Recognition of a bacterial translational repressor by an antibody Fv

The site posed a problem of mixed chemistry: an antibody had to cover largely nonpolar strands while accommodating an acidic side chain among them, a helix bearing both charges, and a polar loop. The target was a cytotoxic translational repressor of a Streptomyces jumonjinensis toxin-antitoxin system. All structures and binding outcomes here were computed, and none was measured experimentally.

Target sequence: MTWRVIIPTDFQQRIWDLPPGPRSALHDFVAERLRIDPHAATSPYGQDPGGPVQVRTAAVGPLITAWIVSAKSGDITLVELVHAG

Starting Fv: VH: QVQLVQSGAEVKKPGSSVKVSCKASGGTFNSKELSWVRQAPGQGLEWMGWIFLVKGIANYAQKFQGRVIITADESSNTAYMELNSLKSEDTAVYYCAKMFIPYPGVPPELEGKLKEIWGQGTMVTVSS VL: DIVLTQTPLSLPVSLGDQASISCRSSQSLVDSDGDTFLHWYLQKPGQSPKLLIYKASYRYSGVPDRFSGSGSGTDFTLKISRVEAEDLGVYFCSQTLQGSPITFGAGTKLELK

Folding the sequences together gives this model.
């Protein structure tokens, strides 16, 4: 199953401004792990019990990321990006 | 540097509603969850809920489900918490905060660089 | 909801004393990755809470090394090796094991004898 990954406009510029290494790592994480199996690629966080929408988190190299995963829509939306390195 | 500035103190009658605002200054909310936490006088802290500003998706503590509505207006960098059907026990200071909430699956050394920001608090007094 | 029980509720001290505050959780705060989601806050009079310790034992940025956290599973301790005047206030434990809801202990007031 392939999920649709949504990068909101504010995040698109922030990703473009990342150094090439972290930016490439994020691209590979999304393409090879997140959209293939978001539940295996991330950890659960901020869940609404019994709800179809989950907040999930992952470290991608020096990046701290959080995502909203919607099983009903099949969408994964980036909601936090912090470059810790 | 981002600061959270909340609306001023309010005095309300039982059964009414209150809407507290929280405005980001010196930056924007973008990319982050915003929590609301209250504290009755001389009492402990009570997490009410949070909102993910990007999608406007809110989660609430069970105690407040059905009475609280958390919203955000990205164009004005302002979040709101509305509490309905007020009772005297709702008398409290209400804080908005971008809490440092450690994430599962993230090495702790990366998380030590995240910032936590609290608003100044808004006193809401419910009395007849 | 996960209940956090703090003891003592009031802790009178003299400056320079060691202080120890306990927090017990109604269920384990260790997740599937082995991380422990218990955190400590200090609230000084008239101020918002400030994070001290996260994930049981990690000091938040700028927190003096006289503060240390320990524990795993359900039982946790915050220690202050030498209490200073600036350490007085109310200490809260909190947990974020499930992300939300976030819950807090009732607080421990550290105050002068």

Numbering is sequential along each chain. Antibody residues are labelled heavy-chain or light-chain, and their contact partners belong to the target. Each step was made from, and compared with, the best design so far.

Step 1. Heavy-chain P107A+L110F+L114I altered CDR-H3, where the proline grazed A59 and the leucines covered I64, V82 and A84. In this variant, predicted recognition of the target was poorer. No reliable pose emerged, so any effect of the new shapes on packing remained unknown. The starting design was retained.

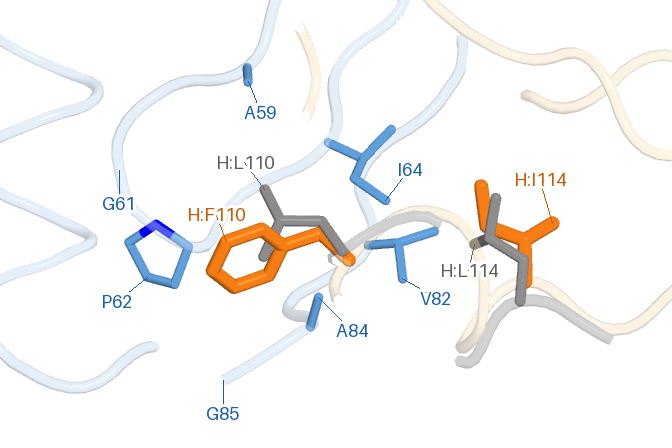
Heavy-chain L110F+L114I, overlaid on the earlier pose near I64, V82 and A84, with old side chains gray, new ones orange and target residues blue. Throughout, dashed lines are the polar contacts of just the one model drawn; the description keeps to bonds found in a majority of the models.

Step 2. Heavy-chain T28N+F29Q+V54I replaced two CDR-H1 residues without steady contacts and a CDR-H2 valine lying against P8, F11 and V79. Under these changes, predicted affinity moved upward, and they were carried forward. The isoleucine kept the valine's partners, while the glutamine hydrogen-bonded to the H83 backbone. The backbone of heavy-chain N30 now bonded to R14, suggesting a better-seated CDR-H1, although no single change could be credited.

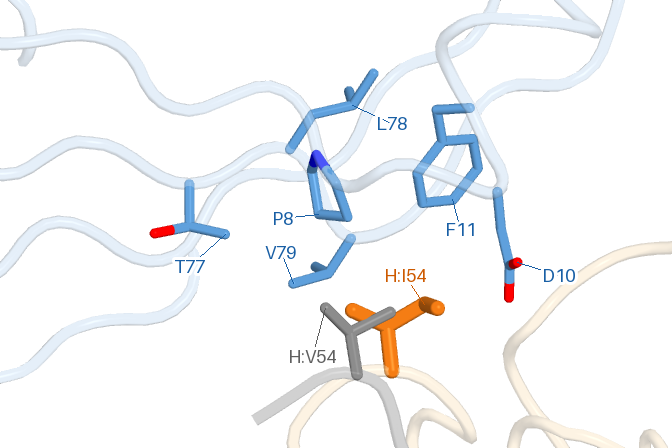
Heavy-chain V54I beside target P8, F11 and V79.

Step 3. Heavy-chain N30Q+Y103Q was combined with light-chain S100H. The asparagine's backbone had bonded to R14, the tyrosine had rested on Y45, T57 and I64, and the serine had bonded to Q47. The variant was predicted to associate far less readily and was discarded. Its pose was uncertain, but losing an aromatic ring from a largely nonpolar patch was one plausible cost.

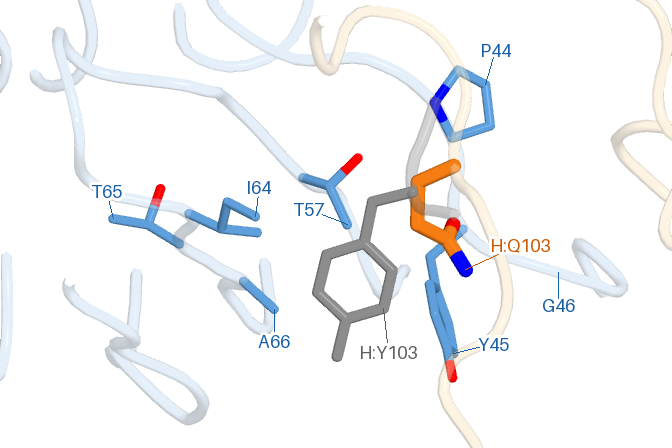
Heavy-chain Y103Q among target Y45, T57 and I64.

Step 4. Light-chain Q98M replaced a CDR-L3 glutamine joined to G46 by a hydrogen bond between backbones. On this prediction, the change would make binding weaker, and it was not kept. Methionine lay against Y45 and G46, but that bond disappeared, as did those from heavy-chain N30 to R14 and heavy-chain S31 to E80. The new contacts apparently failed to compensate.

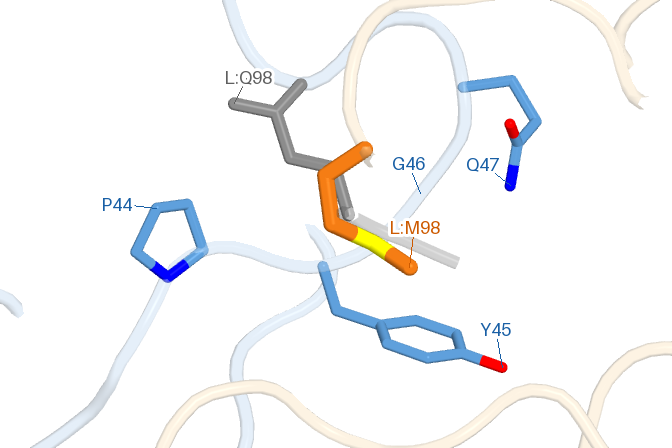
Light-chain Q98M at the target loop from P44 to Q47.

Step 5. Heavy-chain N28T+N30S+E33G changed two asparagines at R14 and a glutamate that lay against Y45 and hydrogen-bonded to it. The predicted outcome for engagement of the target was a loss, and the variant was dropped. No dependable pose was obtained. Glycine may have left Y45 uncovered or loosened CDR-H1.

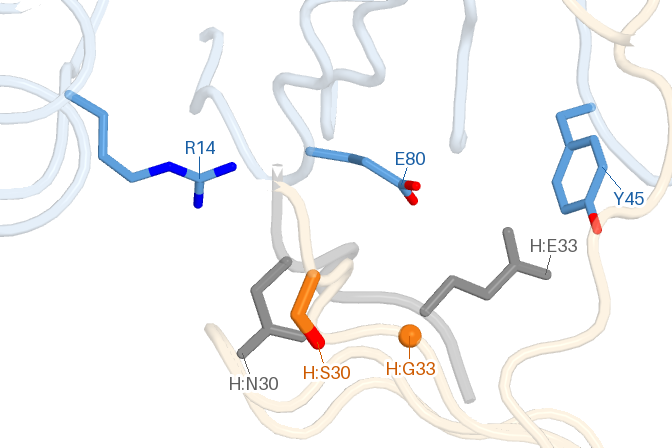
Heavy-chain N30S+E33G near target R14, Y45 and E80.

Step 6. Heavy-chain E33L exchanged the same glutamate at Y45 for leucine. It seemed that this left predicted affinity higher, and it was adopted. Leucine still touched Y45, though the hydrogen bond and two neighbouring contacts with that ring were lost. In the starting design the glutamate had been close to E80, so the gain plausibly came from removing a repelling charge while, unlike glycine, retaining a side chain.

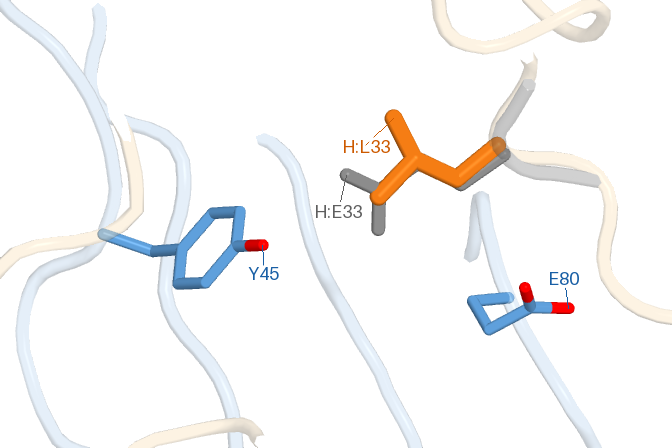
Heavy-chain E33L near target Y45 and E80.

Step 7. Heavy-chain L33N+V106I+L110N altered a leucine on Y45, a valine on A59 and I64, and a leucine on P62 and A84. Predicted recognition of the target was essentially intact, and the best design so far stood. Isoleucine preserved the valine's contacts, whereas both asparagines made only glancing ones. Neither leucine therefore appeared indispensable, and a neutral polar residue seemed tolerable near E80.

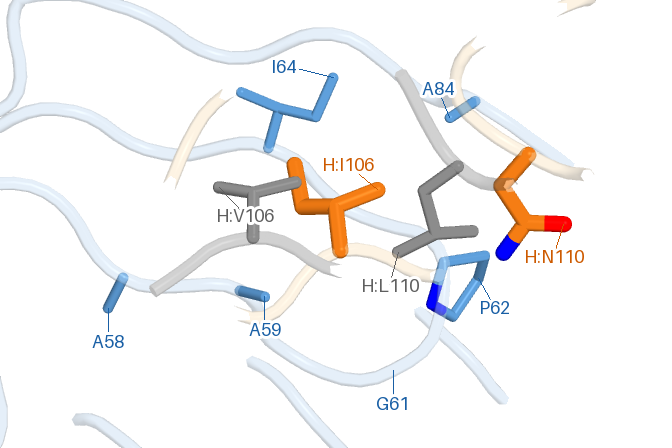
Heavy-chain V106I+L110N near target A59, P62, I64 and A84.

Step 8. Heavy-chain N30S shortened the residue whose backbone bonded to R14. Under this change, predicted affinity hardly moved, and it was not adopted. Serine made the same bond, as might be expected of a main-chain interaction.

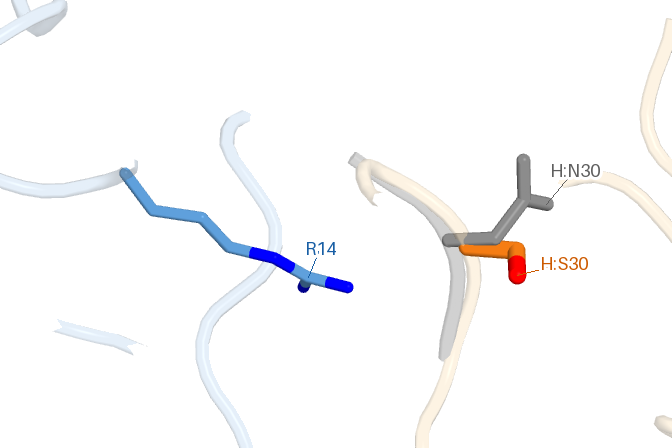
Heavy-chain N30S beside target R14.

Step 9. Heavy-chain N30S was joined by light-chain D33H+Q98M, at residues that had respectively bonded to R14, brushed S43 and bonded to G46. This variant was predicted to associate more readily and became the best design so far. Both backbone bonds survived, histidine still only brushed S43, and methionine added contact with P44. Since the serine alone had been neutral and the methionine unfavorable in an earlier background, the histidine or the combination may have mattered.

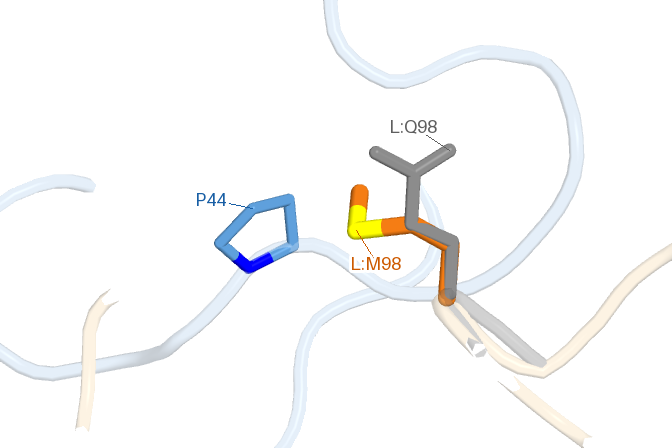
Light-chain Q98M beside target P44.

Step 10. Heavy-chain F52M+K55R accompanied light-chain H33G. The phenylalanine had covered V55, A66 and V79, the lysine had lain along I68, T77 and V79, and the histidine had skimmed S43. On this prediction, binding would be much weaker, so the set was rejected. The pose could not be trusted, but flexible methionine may have replaced the flat ring poorly.

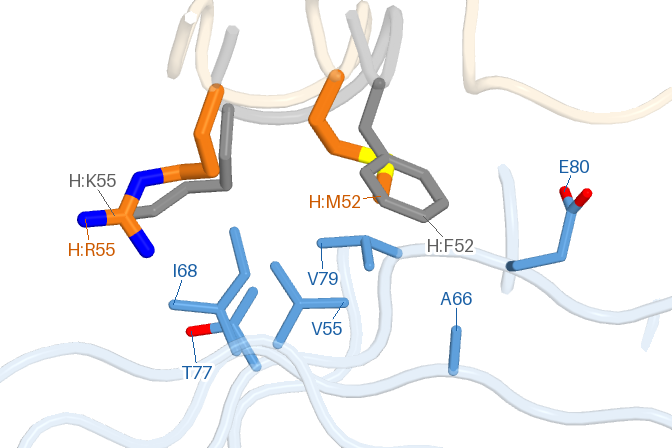
Heavy-chain F52M+K55R over target V55, A66, I68, T77 and V79.

Step 11. Heavy-chain I54T+V106L was paired with light-chain S100N. The isoleucine had nestled among P8, D10, F11 and V79, the valine had met A59 and I64, and the serine had bonded to Q47. The predicted outcome for engagement was a large loss, and nothing was retained. With no reliable pose, a hydroxyl in the mostly nonpolar recess beside F11 was only one possible explanation.

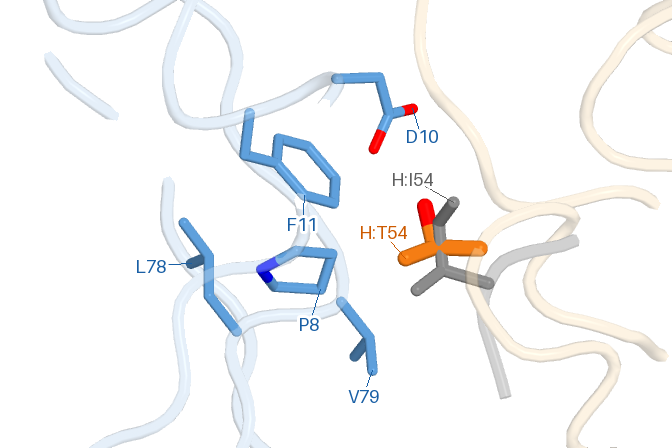
Heavy-chain I54T among target P8, D10, F11 and V79.

Step 12. Heavy-chain F52I+K55R+Y103K replaced the phenylalanine on V55, A66 and V79, the lysine beside T77, and the tyrosine on Y45, T57 and I64. It seemed that this left predicted affinity far lower, and the variant was set aside. Arginine hydrogen-bonded to T77 and the new lysine formed a salt bridge with E80, but isoleucine missed V55 and A66, and several CDR-H1 bonds rearranged. The polar gains evidently did not offset the costs, which probably included losing two rings.

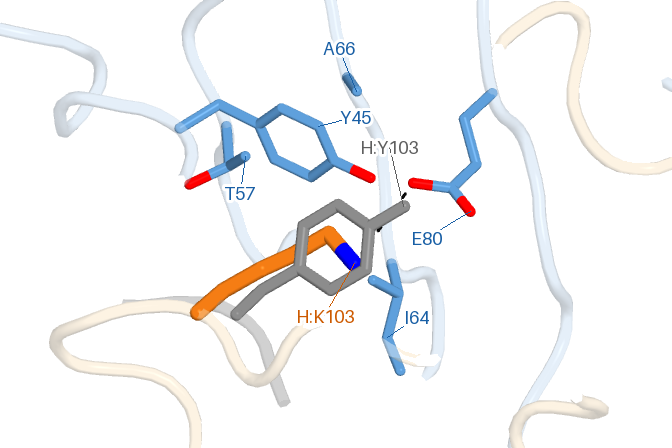
Heavy-chain Y103K near target Y45, T57, I64 and E80.

Step 13. Heavy-chain N28T+I54V and light-chain M98Q restored starting residues at positions touching R14, the F11 recess and the P44 to G46 stretch, respectively. Predicted recognition was about the same, and the reversions were not kept. Backbone bonds to R14 and G46 persisted, while contacts with D10 and P44 lapsed. Valine still reached P8, F11 and V79, which apparently sufficed.

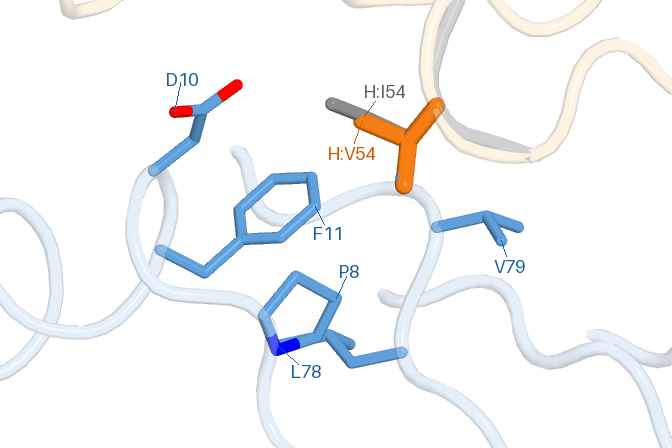
Heavy-chain I54V among target P8, D10, F11 and V79.

Step 14. Heavy-chain I101P+Y103F+L110I changed an isoleucine grazing Y45, the tyrosine on Y45, T57 and I64, and the leucine on P62 and A84. Under these changes, predicted affinity moved upward, and all were carried forward. Phenylalanine kept the tyrosine's partners, the new isoleucine met I64 and A84, and proline made no steady contact. Shedding a hydroxyl, refitting against I64 or stiffening CDR-H3 could each have helped.

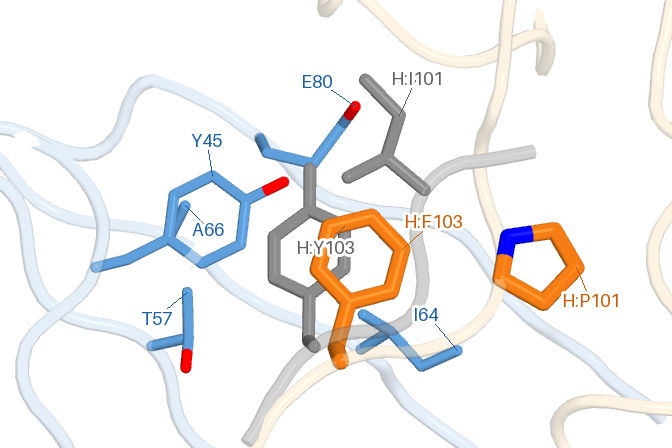
Heavy-chain I101P+Y103F near target Y45, T57, I64 and E80.

Step 15. Heavy-chain I54A trimmed the side chain lodged among P8, D10, F11 and V79. The variant was predicted to associate far less readily and was discarded. Alanine touched F11 and V79 but no longer reached P8 or D10, and contacts shifted as far away as Q47. This isolated change suggested that filling the recess helped position the whole antibody.

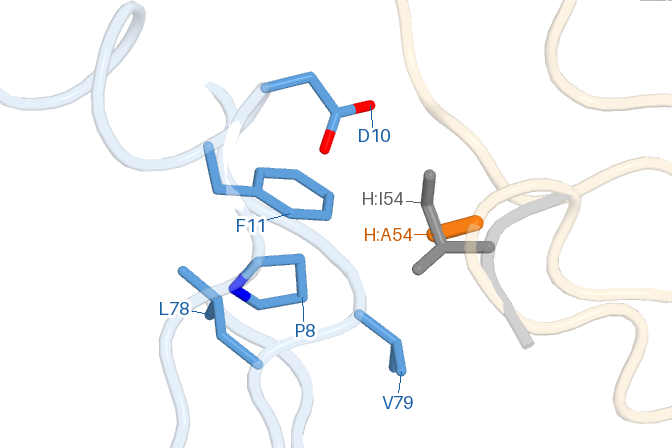
Heavy-chain I54A beside target P8, F11 and V79.

Step 16. Heavy-chain Q29F+I54T+K115I altered the glutamine now lying against R14, the isoleucine at F11, and a lysine without steady contacts. On this prediction, binding would be much weaker, and the changes were dropped. No credible pose emerged. Threonine had now featured in two large losses, consistent with a nonpolar preference at the recess, though it was never tested alone.

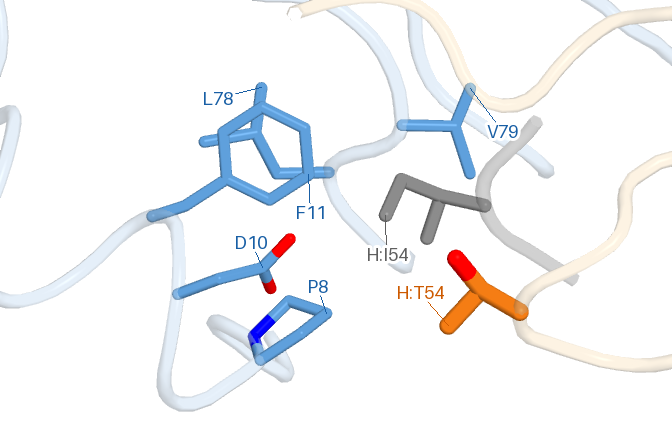
Heavy-chain I54T near target P8, D10, F11 and V79.

Step 17. Heavy-chain W50K+N59H was combined with light-chain G99Y. The tryptophan had covered Y45 and G46, the asparagine had bonded to the Q47 backbone, and the glycine had grazed Y45 and G46. The predicted outcome for engagement was a large loss, so the set was rejected. Tyrosine reached Y45, V53 and V55, but lysine scarcely met Y45 and histidine made no steady contact. CDR-H2 also lost contacts with I68 and V79, perhaps because the added bulk displaced the target.

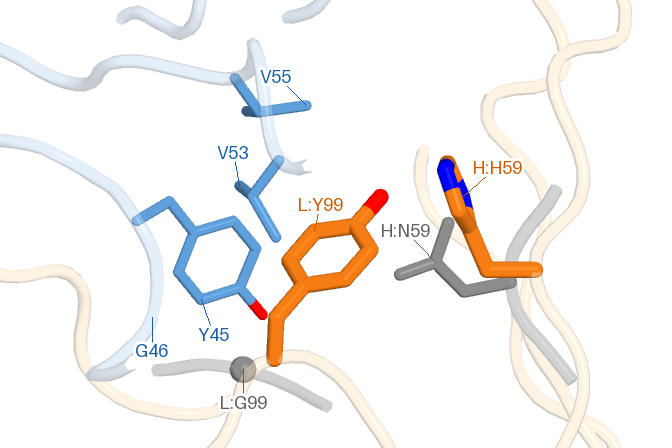
Light-chain G99Y and heavy-chain N59H near target Y45, V53 and V55, with the earlier antibody overlaid on the new pose.

Step 18. Heavy-chain S30W+S31T+G105E enlarged two serines, bonded to R14 and E80 respectively, and a glycine skimming A59. It seemed that this left predicted affinity far lower, and the variant was not kept. Its pose was unresolved, leaving crowding at the helix or a charge near A59 as conjectures.

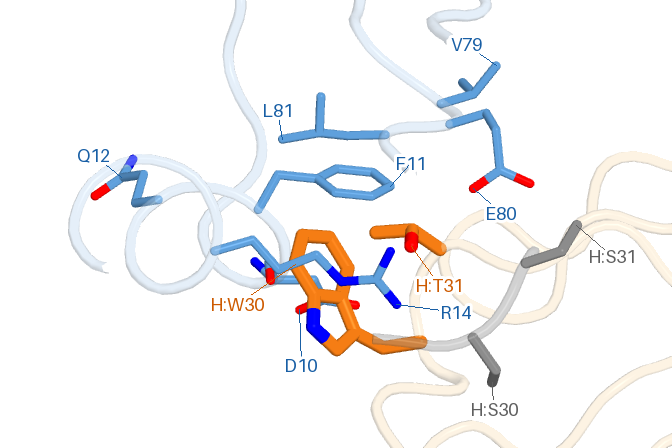
Heavy-chain S30W+S31T, overlaid on the earlier pose near target F11, R14 and E80.

The best design overall came from step 14, with a confidently modelled interface and far better predicted binding than the start. It carried heavy-chain T28N+F29Q+N30S+E33L+V54I+I101P+Y103F+L110I and light-chain D33H+Q98M.

Final Fv: VH: QVQLVQSGAEVKKPGSSVKVSCKASGGNQSSKLLSWVRQAPGQGLEWMGWIFLIKGIANYAQKFQGRVIITADESSNTAYMELNSLKSEDTAVYYCAKMFPPFPGVPPEIEGKLKEIWGQGTMVTVSS VL: DIVLTQTPLSLPVSLGDQASISCRSSQSLVDSHGDTFLHWYLQKPGQSPKLLIYKASYRYSGVPDRFSGSGSGTDFTLKISRVEAEDLGVYFCSQTLMGSPITFGAGTKLELK

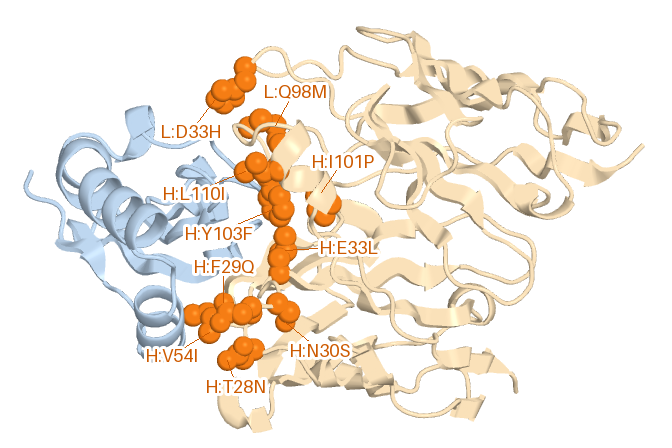
The final complex, with the target pale blue, the antibody pale orange and side chains differing from the start as orange spheres.

The predictions favored close nonpolar coverage of this target. Heavy-chain position 54 was best served by isoleucine or valine against P8, F11 and V79. Aromatic rings were favored at heavy-chain 50 over Y45 and G46, at 52 over V55, A66 and V79, and at 103 over Y45, T57 and I64, although each was replaced only alongside other changes. Aliphatic residues at heavy-chain 106, 110 and 114 covered the patch around I64, with some latitude at 110. At heavy-chain 33, near Y45 and E80, an uncharged side chain was preferred.

Hydrogen bonds completed the modelled interface. The backbones of heavy-chain 28 and 30 held R14 and that of light-chain 98 held G46, each tolerating more than one side chain. Heavy-chain S31 bonded to E80, while heavy-chain N59 and light-chain S100 bonded to Q47. The predictions argued against shrinking heavy-chain 54 to alanine or placing an acid near E80 and, less conclusively, against putting a hydroxyl in the F11 recess, trading an aromatic ring for a charge, or adding bulk where serine and glycine approached the target.